Designing a nanobody against ribosomal protein uL14

This site on the large ribosomal subunit protein uL14x/uL14z/uL14y of rosids poses a mixed chemical problem. Its strands and loops place nonpolar side chains, which favor burial, near lysines and arginines, which need water or a polar partner. A binder has to accommodate both. All structures and outcomes here are computed, and none has been tested in the laboratory.

Target sequence: MSKRGRGGTSGNKFRMSLGLPVAATVNCADNTGAKNLYIISVKGIKGRLNRLPSACVGDMVMATVKKGKPDLRKKVLPAVIVRQRKPWRRKDGVFMYFEDNAGVIVNPKGEMKGSAITGPIGKECADLWPRIASAANAIV

Starting nanobody: EVQLVESGGGLVQPGRSLTLSCAASGFTSSTTLLGWYRQAPGKQRELVAAIIEDGILYADSVKGRFTISRDNAKNSIYLQMNSLRPEDTALYYCAAGLRRKGSPYWGQGTQVTVSS

The two are predicted to dock like this:
Amino acid sequence: MSKRGRGGTSGNKFRMSLGLPVAATVNCADNTGAKNLYIISVKGIKGRLNRLPSACVGDMVMATVKKGKPDLRKKVLPAVIVRQRKPWRRKDGVFMYFEDNAGVIVNPKGEMKGSAITGPIGKECADLWPRIASAANAIV
Amino acid sequence: EVQLVESGGGLVQPGRSLTLSCAASGFTSSTTLLGWYRQAPGKQRELVAAIIEDGILYADSVKGRFTISRDNAKNSIYLQMNSLRPEDTALYYCAAGLRRKGSPYWGQGTQVTVSS
Repeated sequence: MSKRGRGGTSGNKFRMSLGLPVAATVNCADNTGAKNLYIISVKGIKGRLNRLPSACVGDMVMATVKKGKPDLRKKVLPAVIVRQRKPWRRKDGVFMYFEDNAGVIVNPKGEMKGSAITGPIGKECADLWPRIASAANAIV
Repeated sequence: EVQLVESGGGLVQPGRSLTLSCAASGFTSSTTLLGWYRQAPGKQRELVAAIIEDGILYADSVKGRFTISRDNAKNSIYLQMNSLRPEDTALYYCAAGLRRKGSPYWGQGTQVTVSS
């Protein structure tokens, strides 16, 4: 639960609920041929040291493909989380959640390997990753 | 109940070797990941080495120096750490991911300190 009007400080102290630890499996929402992604590690967003090994929408992770095209398997690939089931509160007080957990495969610079995303992405992801935002059909 | 108990940590001089052990018990399903992670003060917990269904993974910083292995008969995993450097100083955790479980189990950690 988050408080409104956090002592007059800016909303930059607001934190998202972390829903995706190491060993979690998420859907792959891009069109690379990967069906899912298995999280091996969570990479910090610039300036966010001491992150626990759990991710939320907008975080980059290192993952492997458990189901999908054989040429994508047996590799550790960067991916960005675009949807999460665990609810989080936005600055306007609305609680958000998605019906699944999903990620898209990227290179280390955040450029997508695929060209399209199935389903919506969270605004928090779109704000951090312009290349992902441009491939999204819906940003919620 | 799943339990992971690390051992083998200690204080060592640069260039020396150390072997970490993790005794595991209580698995209720097959493992999808067995591995070692480390966390230095003020830093993120990071992957060191892991055995996954598709093979063995190493962090770039430890390739060629560290070797992960598993002994299924003893239900244990090991991390052989050679040519240790001061930057390897960290609390080392054993981790286990199980099929159909969405989060890992963690041990309590064993401290490795590399200094002159």

Numbering runs sequentially along each chain, without an antibody scheme, and residues belong to the nanobody unless marked as the target's. Each round makes a mutation in the reference, the best design so far, and is judged against it.

1. What does G97L do in CDR3, where glycine only grazes target A23 and Y38? Computed binding goes down sharply. The variant has no reliable placement on the target, which suggests that there is too little room for leucine.

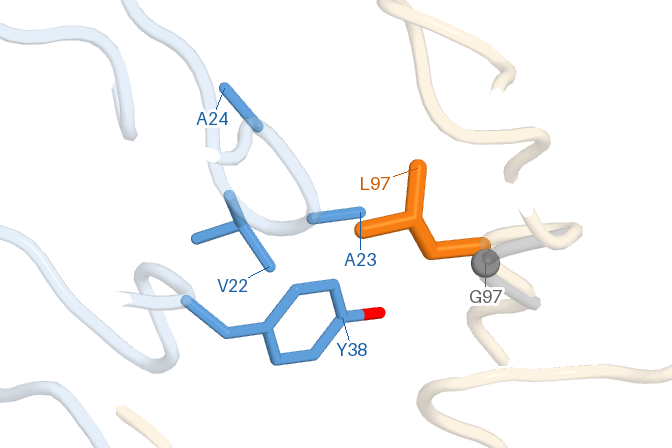
G97L is laid onto the reference pose near target A23 and Y38, with the old residue gray, the new one orange and target residues blue. Here and below, any dashes link polar atoms that lie close in one sampled model; a bond that most other predictions lack is treated as absent in the text.

2. How does P104L fare, replacing a CDR3 proline that rests on target P21, V22 and A23? It is predicted to be neutral and is not kept. Leucine holds target V22 and A23 but loses P21, while G102 gains a backbone hydrogen bond with target A24, so the changes may cancel.

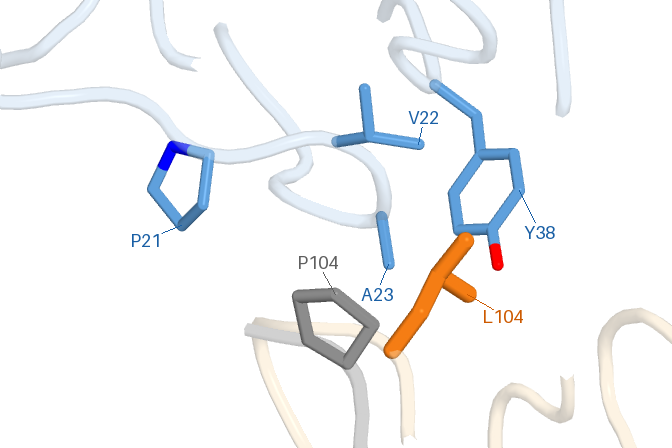
P104L is shown with target P21, V22 and A23.

3. What follows from D54E in CDR2, where aspartate forms a salt bridge with target R73 and touches target K74? The variant outperforms the reference in silico and replaces it. Glutamate keeps target K74, bridges to target K66 instead and hydrogen-bonds to target T64, probably thanks to its extra methylene. L33 and I52 also take over from L47 against target I40.

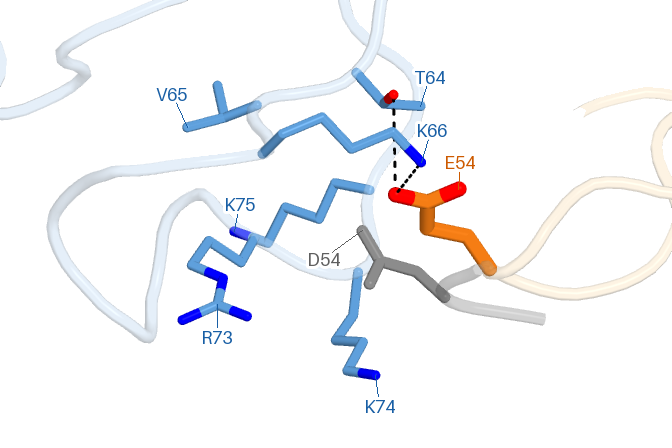
D54E is shown among target T64, K66, R73 and K74.

4. In CDR1, T32 lies against target Y38 and hydrogen-bonds to it, so what does T32I do? It is predicted to be beneficial and is carried forward. Isoleucine keeps the contact without the bond, and the L98 backbone now bonds to target Y38, although E54 loses its bond to target T64. The tyrosine may prefer a nonpolar neighbor when another group satisfies its hydroxyl.

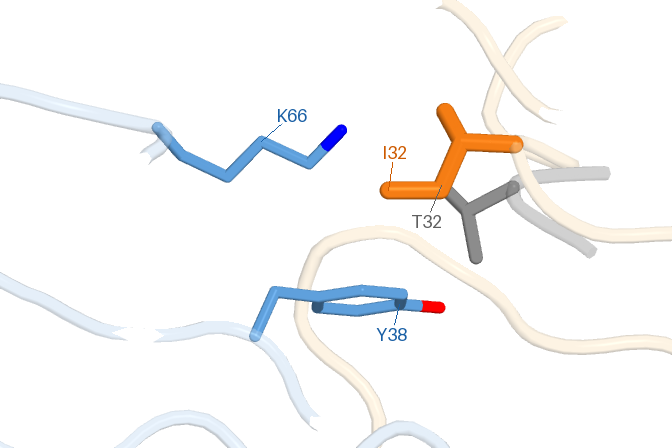
T32I appears beside target Y38 and K66.

5. What happens with G97H, at the glycine that skims target A23 and Y38? It is predicted to be very harmful. As with leucine, no dependable binding arrangement emerges, so bulk is a likelier cause than polarity.

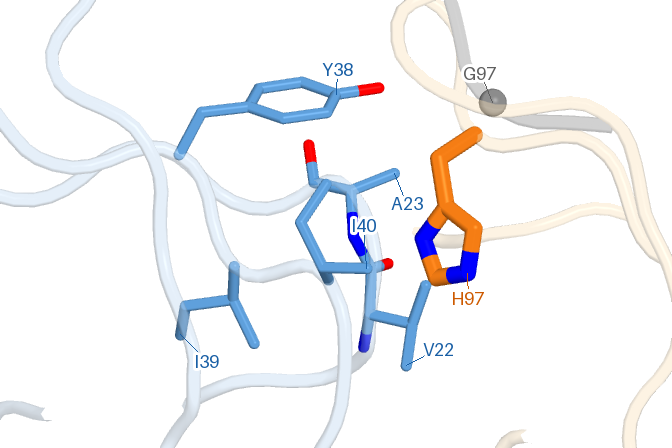
G97H is laid onto the reference pose near target A23, Y38 and I40.

6. How does E53D affect a CDR2 position that forms a salt bridge with target K66? The variant is expected to be a much weaker binder. Aspartate still makes the bridge, so the contacts do not explain the drop.

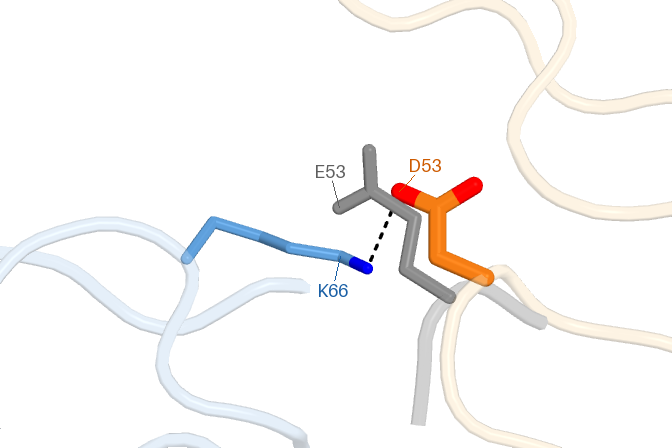
E53D is shown with target K66.

7. What comes of R99A, given that this CDR3 arginine only brushes target T25, Y38 and K66? The variant underperforms badly in silico. Alanine has no lasting target contact, though the framework gains some, including W106 against target L52. Arginine may support the loop's shape, or its light contacts may matter more than they appear to.

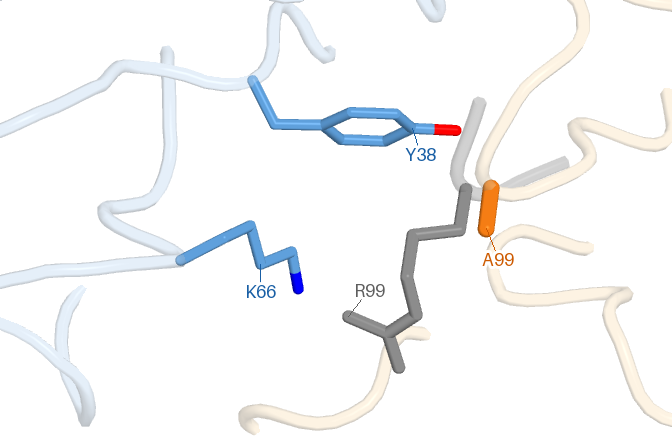
R99A appears near target Y38 and K66.

8. The backbone of L98 hydrogen-bonds to target Y38, so what does L98P change? Computed binding falls steeply. The bond survives, leaving no explanation in the contacts, but proline's ring may restrict CDR3 unfavorably.

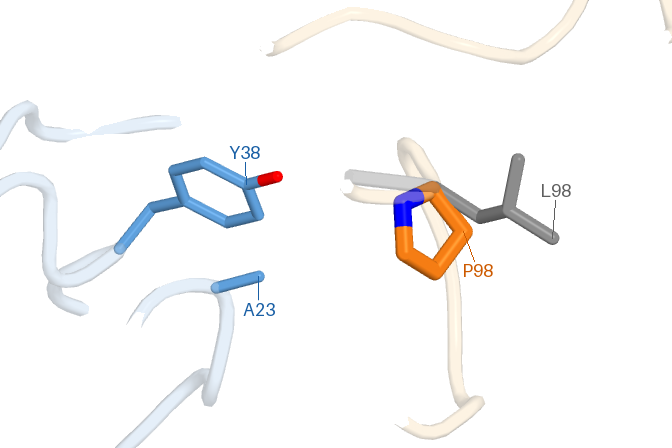
L98P is shown with target A23 and Y38.

9. What does I52F do in CDR2, where isoleucine just reaches target I40, T64 and V76? It is predicted to be strongly deleterious. Phenylalanine presses against these residues, but L57 loses its contact with target V76. The ring may crowd its neighbor, so closer contact need not mean a better fit.

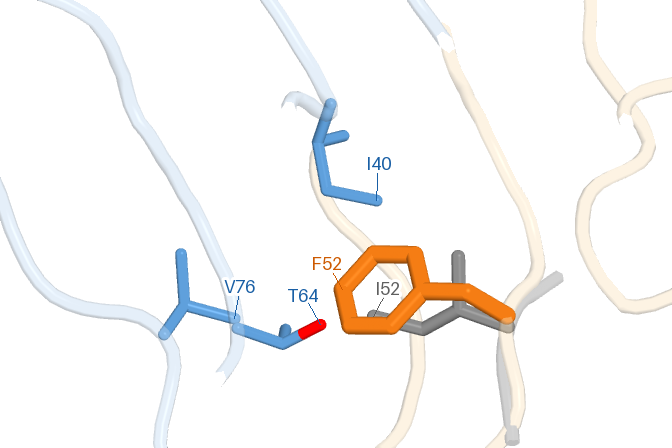
I52F appears with target I40, T64 and V76.

10. How does P104A fare, with the proline now resting on target V22 and A23? Computed binding goes up, and this variant becomes the reference. Alanine touches target V22 and forms a backbone-to-backbone hydrogen bond with it. Removing proline frees an amide NH, but leucine does that too without benefit, so small size probably helps the backbone settle.

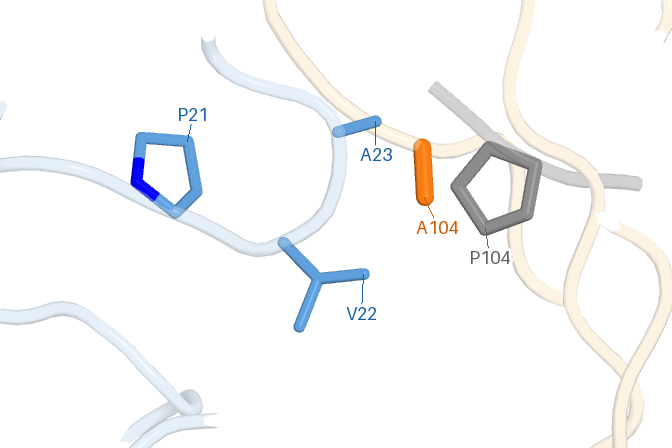
P104A is shown beside target P21, V22 and A23.

11. What about the reversal E54D, where glutamate touches target T64 and K74 and pairs with target K66? The variant greatly underperforms the reference in silico. Aspartate hardly reaches target K66 and loses the other contacts, supporting the inference from round 3 that length matters here.

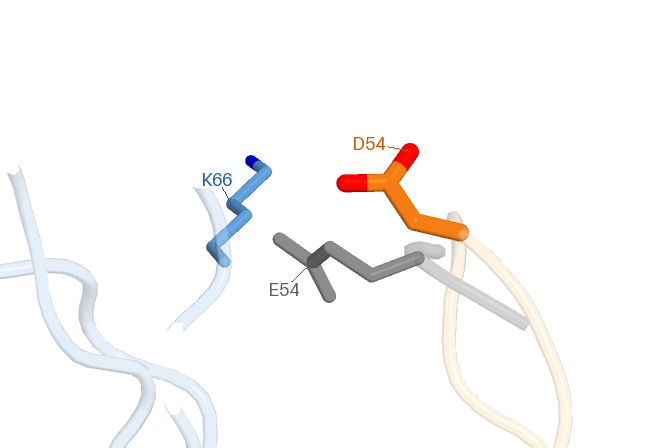
E54D is shown near target K66, with the earlier binder laid onto the new pose.

12. What does R99S do at the arginine lying loosely by target T25, Y38 and K66? A weaker binder is expected. Like alanine, serine makes no steady contact with the target, suggesting that a small polar group cannot replace arginine's reach or charge.

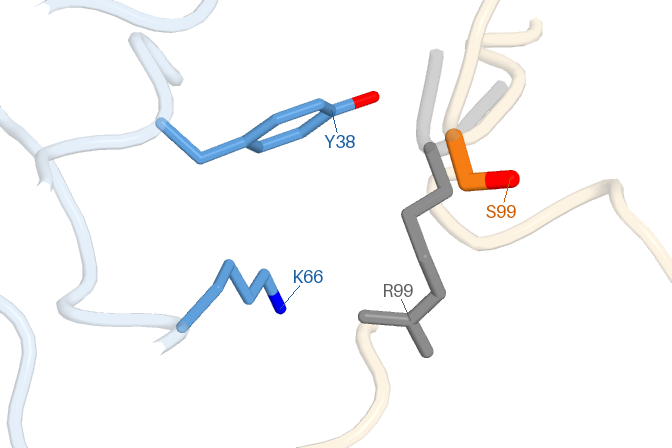
R99S appears near target Y38 and K66.

13. A104 touches target V22 and bonds to its backbone, so what follows from A104R? The mutation is predicted to be very harmful. Arginine bonds instead to the backbone of target I39 and I40, while Y37 loses target V22 and L98 loses its bond to target Y38. The long, charged side chain seems to disrupt the surrounding fit.

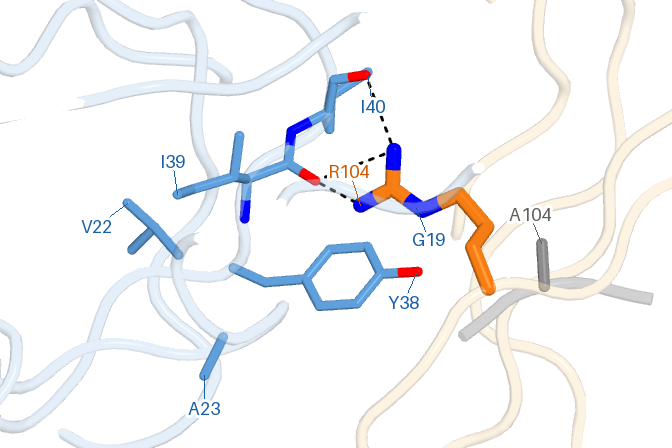
A104R is shown among target V22, Y38, I39 and I40.

14. How does G102P affect a CDR3 glycine that skims target P21 through A24? It is predicted to be harmless, but the reference stays. Proline also makes only glancing contact, and L98 loses its bond to target Y38. Added rigidity might offset that loss.

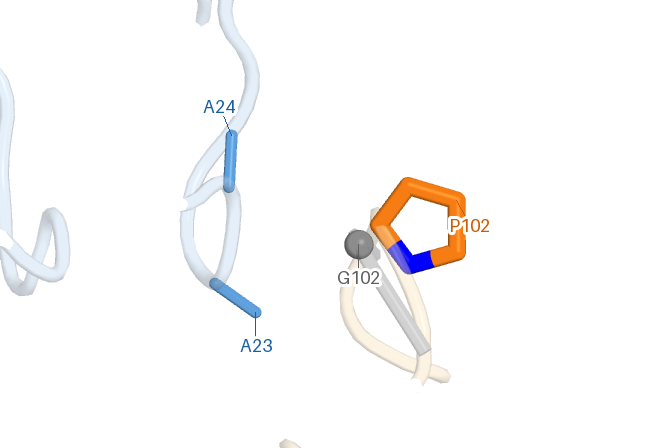
G102P appears beside target A23 and A24.

15. What does L57Y do in CDR2, where leucine leans on target V76? Computed binding is essentially unchanged, and leucine is retained. Tyrosine keeps the contact, while L47 and I52 come to rest on target I40. Either side chain apparently supplies enough nonpolar surface.

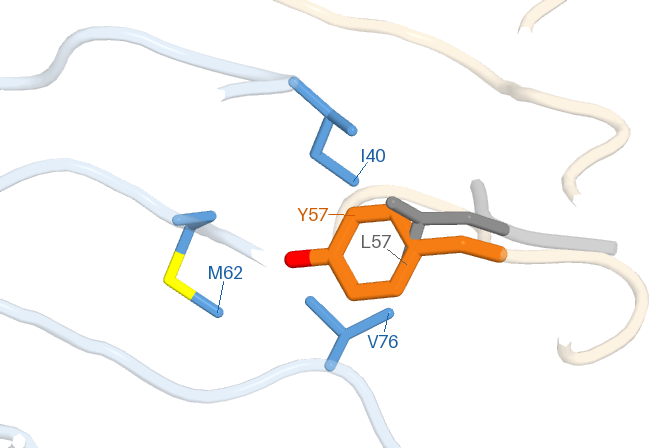
L57Y is shown with target I40, M62 and V76.

16. In CDR1, L33 nestles against target Y38 and I40, so what comes of L33S? It is predicted to be strongly deleterious. The nanobody can no longer be placed with confidence, probably because small, polar serine cannot cover this hydrophobic patch.

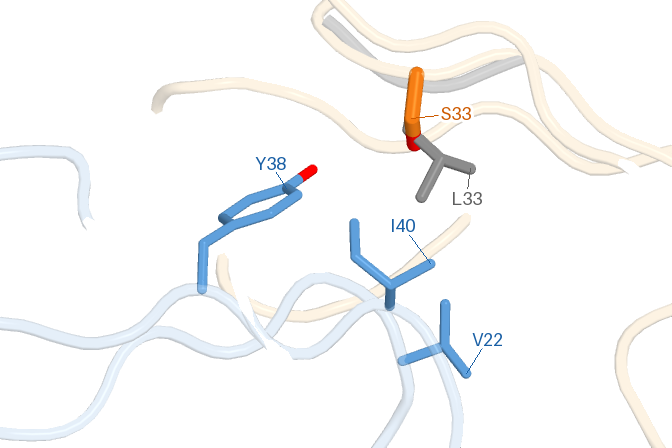
L33S is laid onto the reference pose near target V22, Y38 and I40.

17. How does L33I fare, putting an isomer in place of the leucine on target Y38 and I40? The variant is expected to be a far weaker binder. Isoleucine keeps only target I40 and the nanobody shifts, losing contacts with target P53 and T64 and the L98 bond to target Y38. Branching nearer the backbone seems to spoil the fit despite similar hydrophobicity.

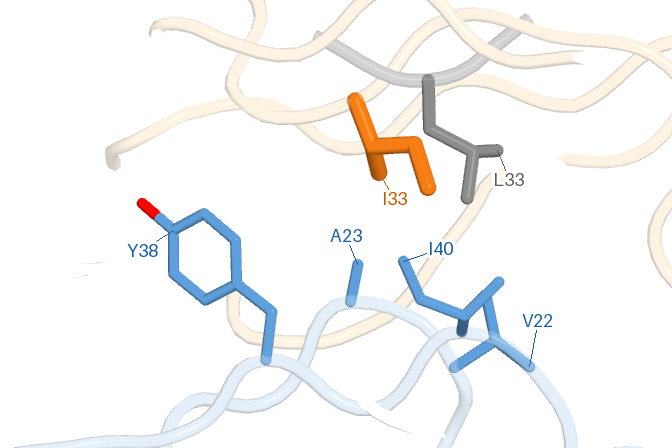
L33I appears with target V22, Y38 and I40.

18. What does L98P do now that the reference carries A104, with the L98 backbone still bonded to target Y38? Computed binding again goes down sharply. The bond persists and the framework gains contacts with target K46 and L52, but L33 leaves target I40 and E53 loses its bridge to target K66. A constrained CDR3 may unsettle the other loops.

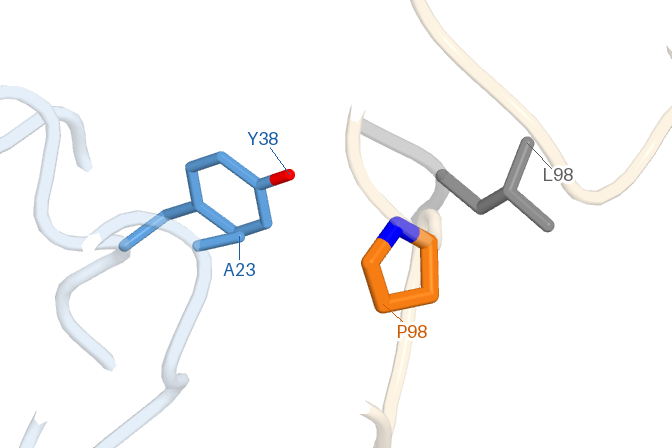
L98P is shown beside target A23 and Y38.

The best design is T32I/D54E/P104A, from round 10. It far outperforms the starting nanobody in silico, and its interface is predicted with confidence.

Final nanobody: EVQLVESGGGLVQPGRSLTLSCAASGFTSSTILLGWYRQAPGKQRELVAAIIEEGILYADSVKGRFTISRDNAKNSIYLQMNSLRPEDTALYYCAAGLRRKGSAYWGQGTQVTVSS

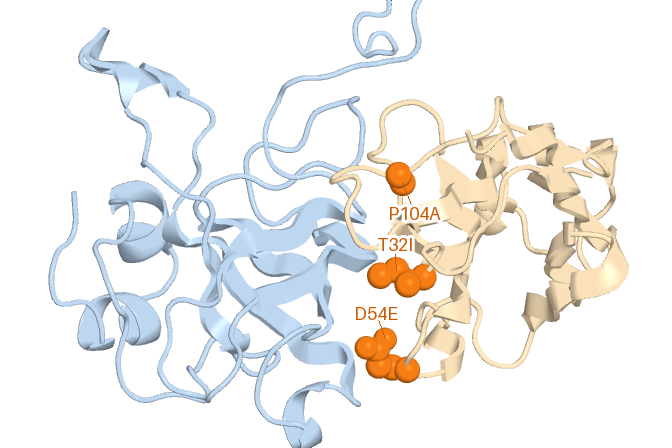
The final complex shows the target in pale blue and the nanobody in pale orange, with the side chains of T32I/D54E/P104A as orange spheres.

The predictions favor well-fitted nonpolar cover for target Y38 and I40, with isoleucine at 32 and leucine at 33. At target K66 they favor glutamate over the shorter aspartate at both 53 and 54. At 104 they favor a small residue whose backbone can pair with target V22, while either leucine or tyrosine at 57 serves against target V76. Framework residues Y37, R45, L47 and W106 extend the modelled interface, but their preferences are untested.

The predictions argue against bulk at 97, phenylalanine at 52, proline at 98, arginine at 104, serine or isoleucine at 33, and small replacements for R99. Overall, they favor side chains of fitting length and shape, since matching charge or hydrophobicity alone does not preserve computed binding.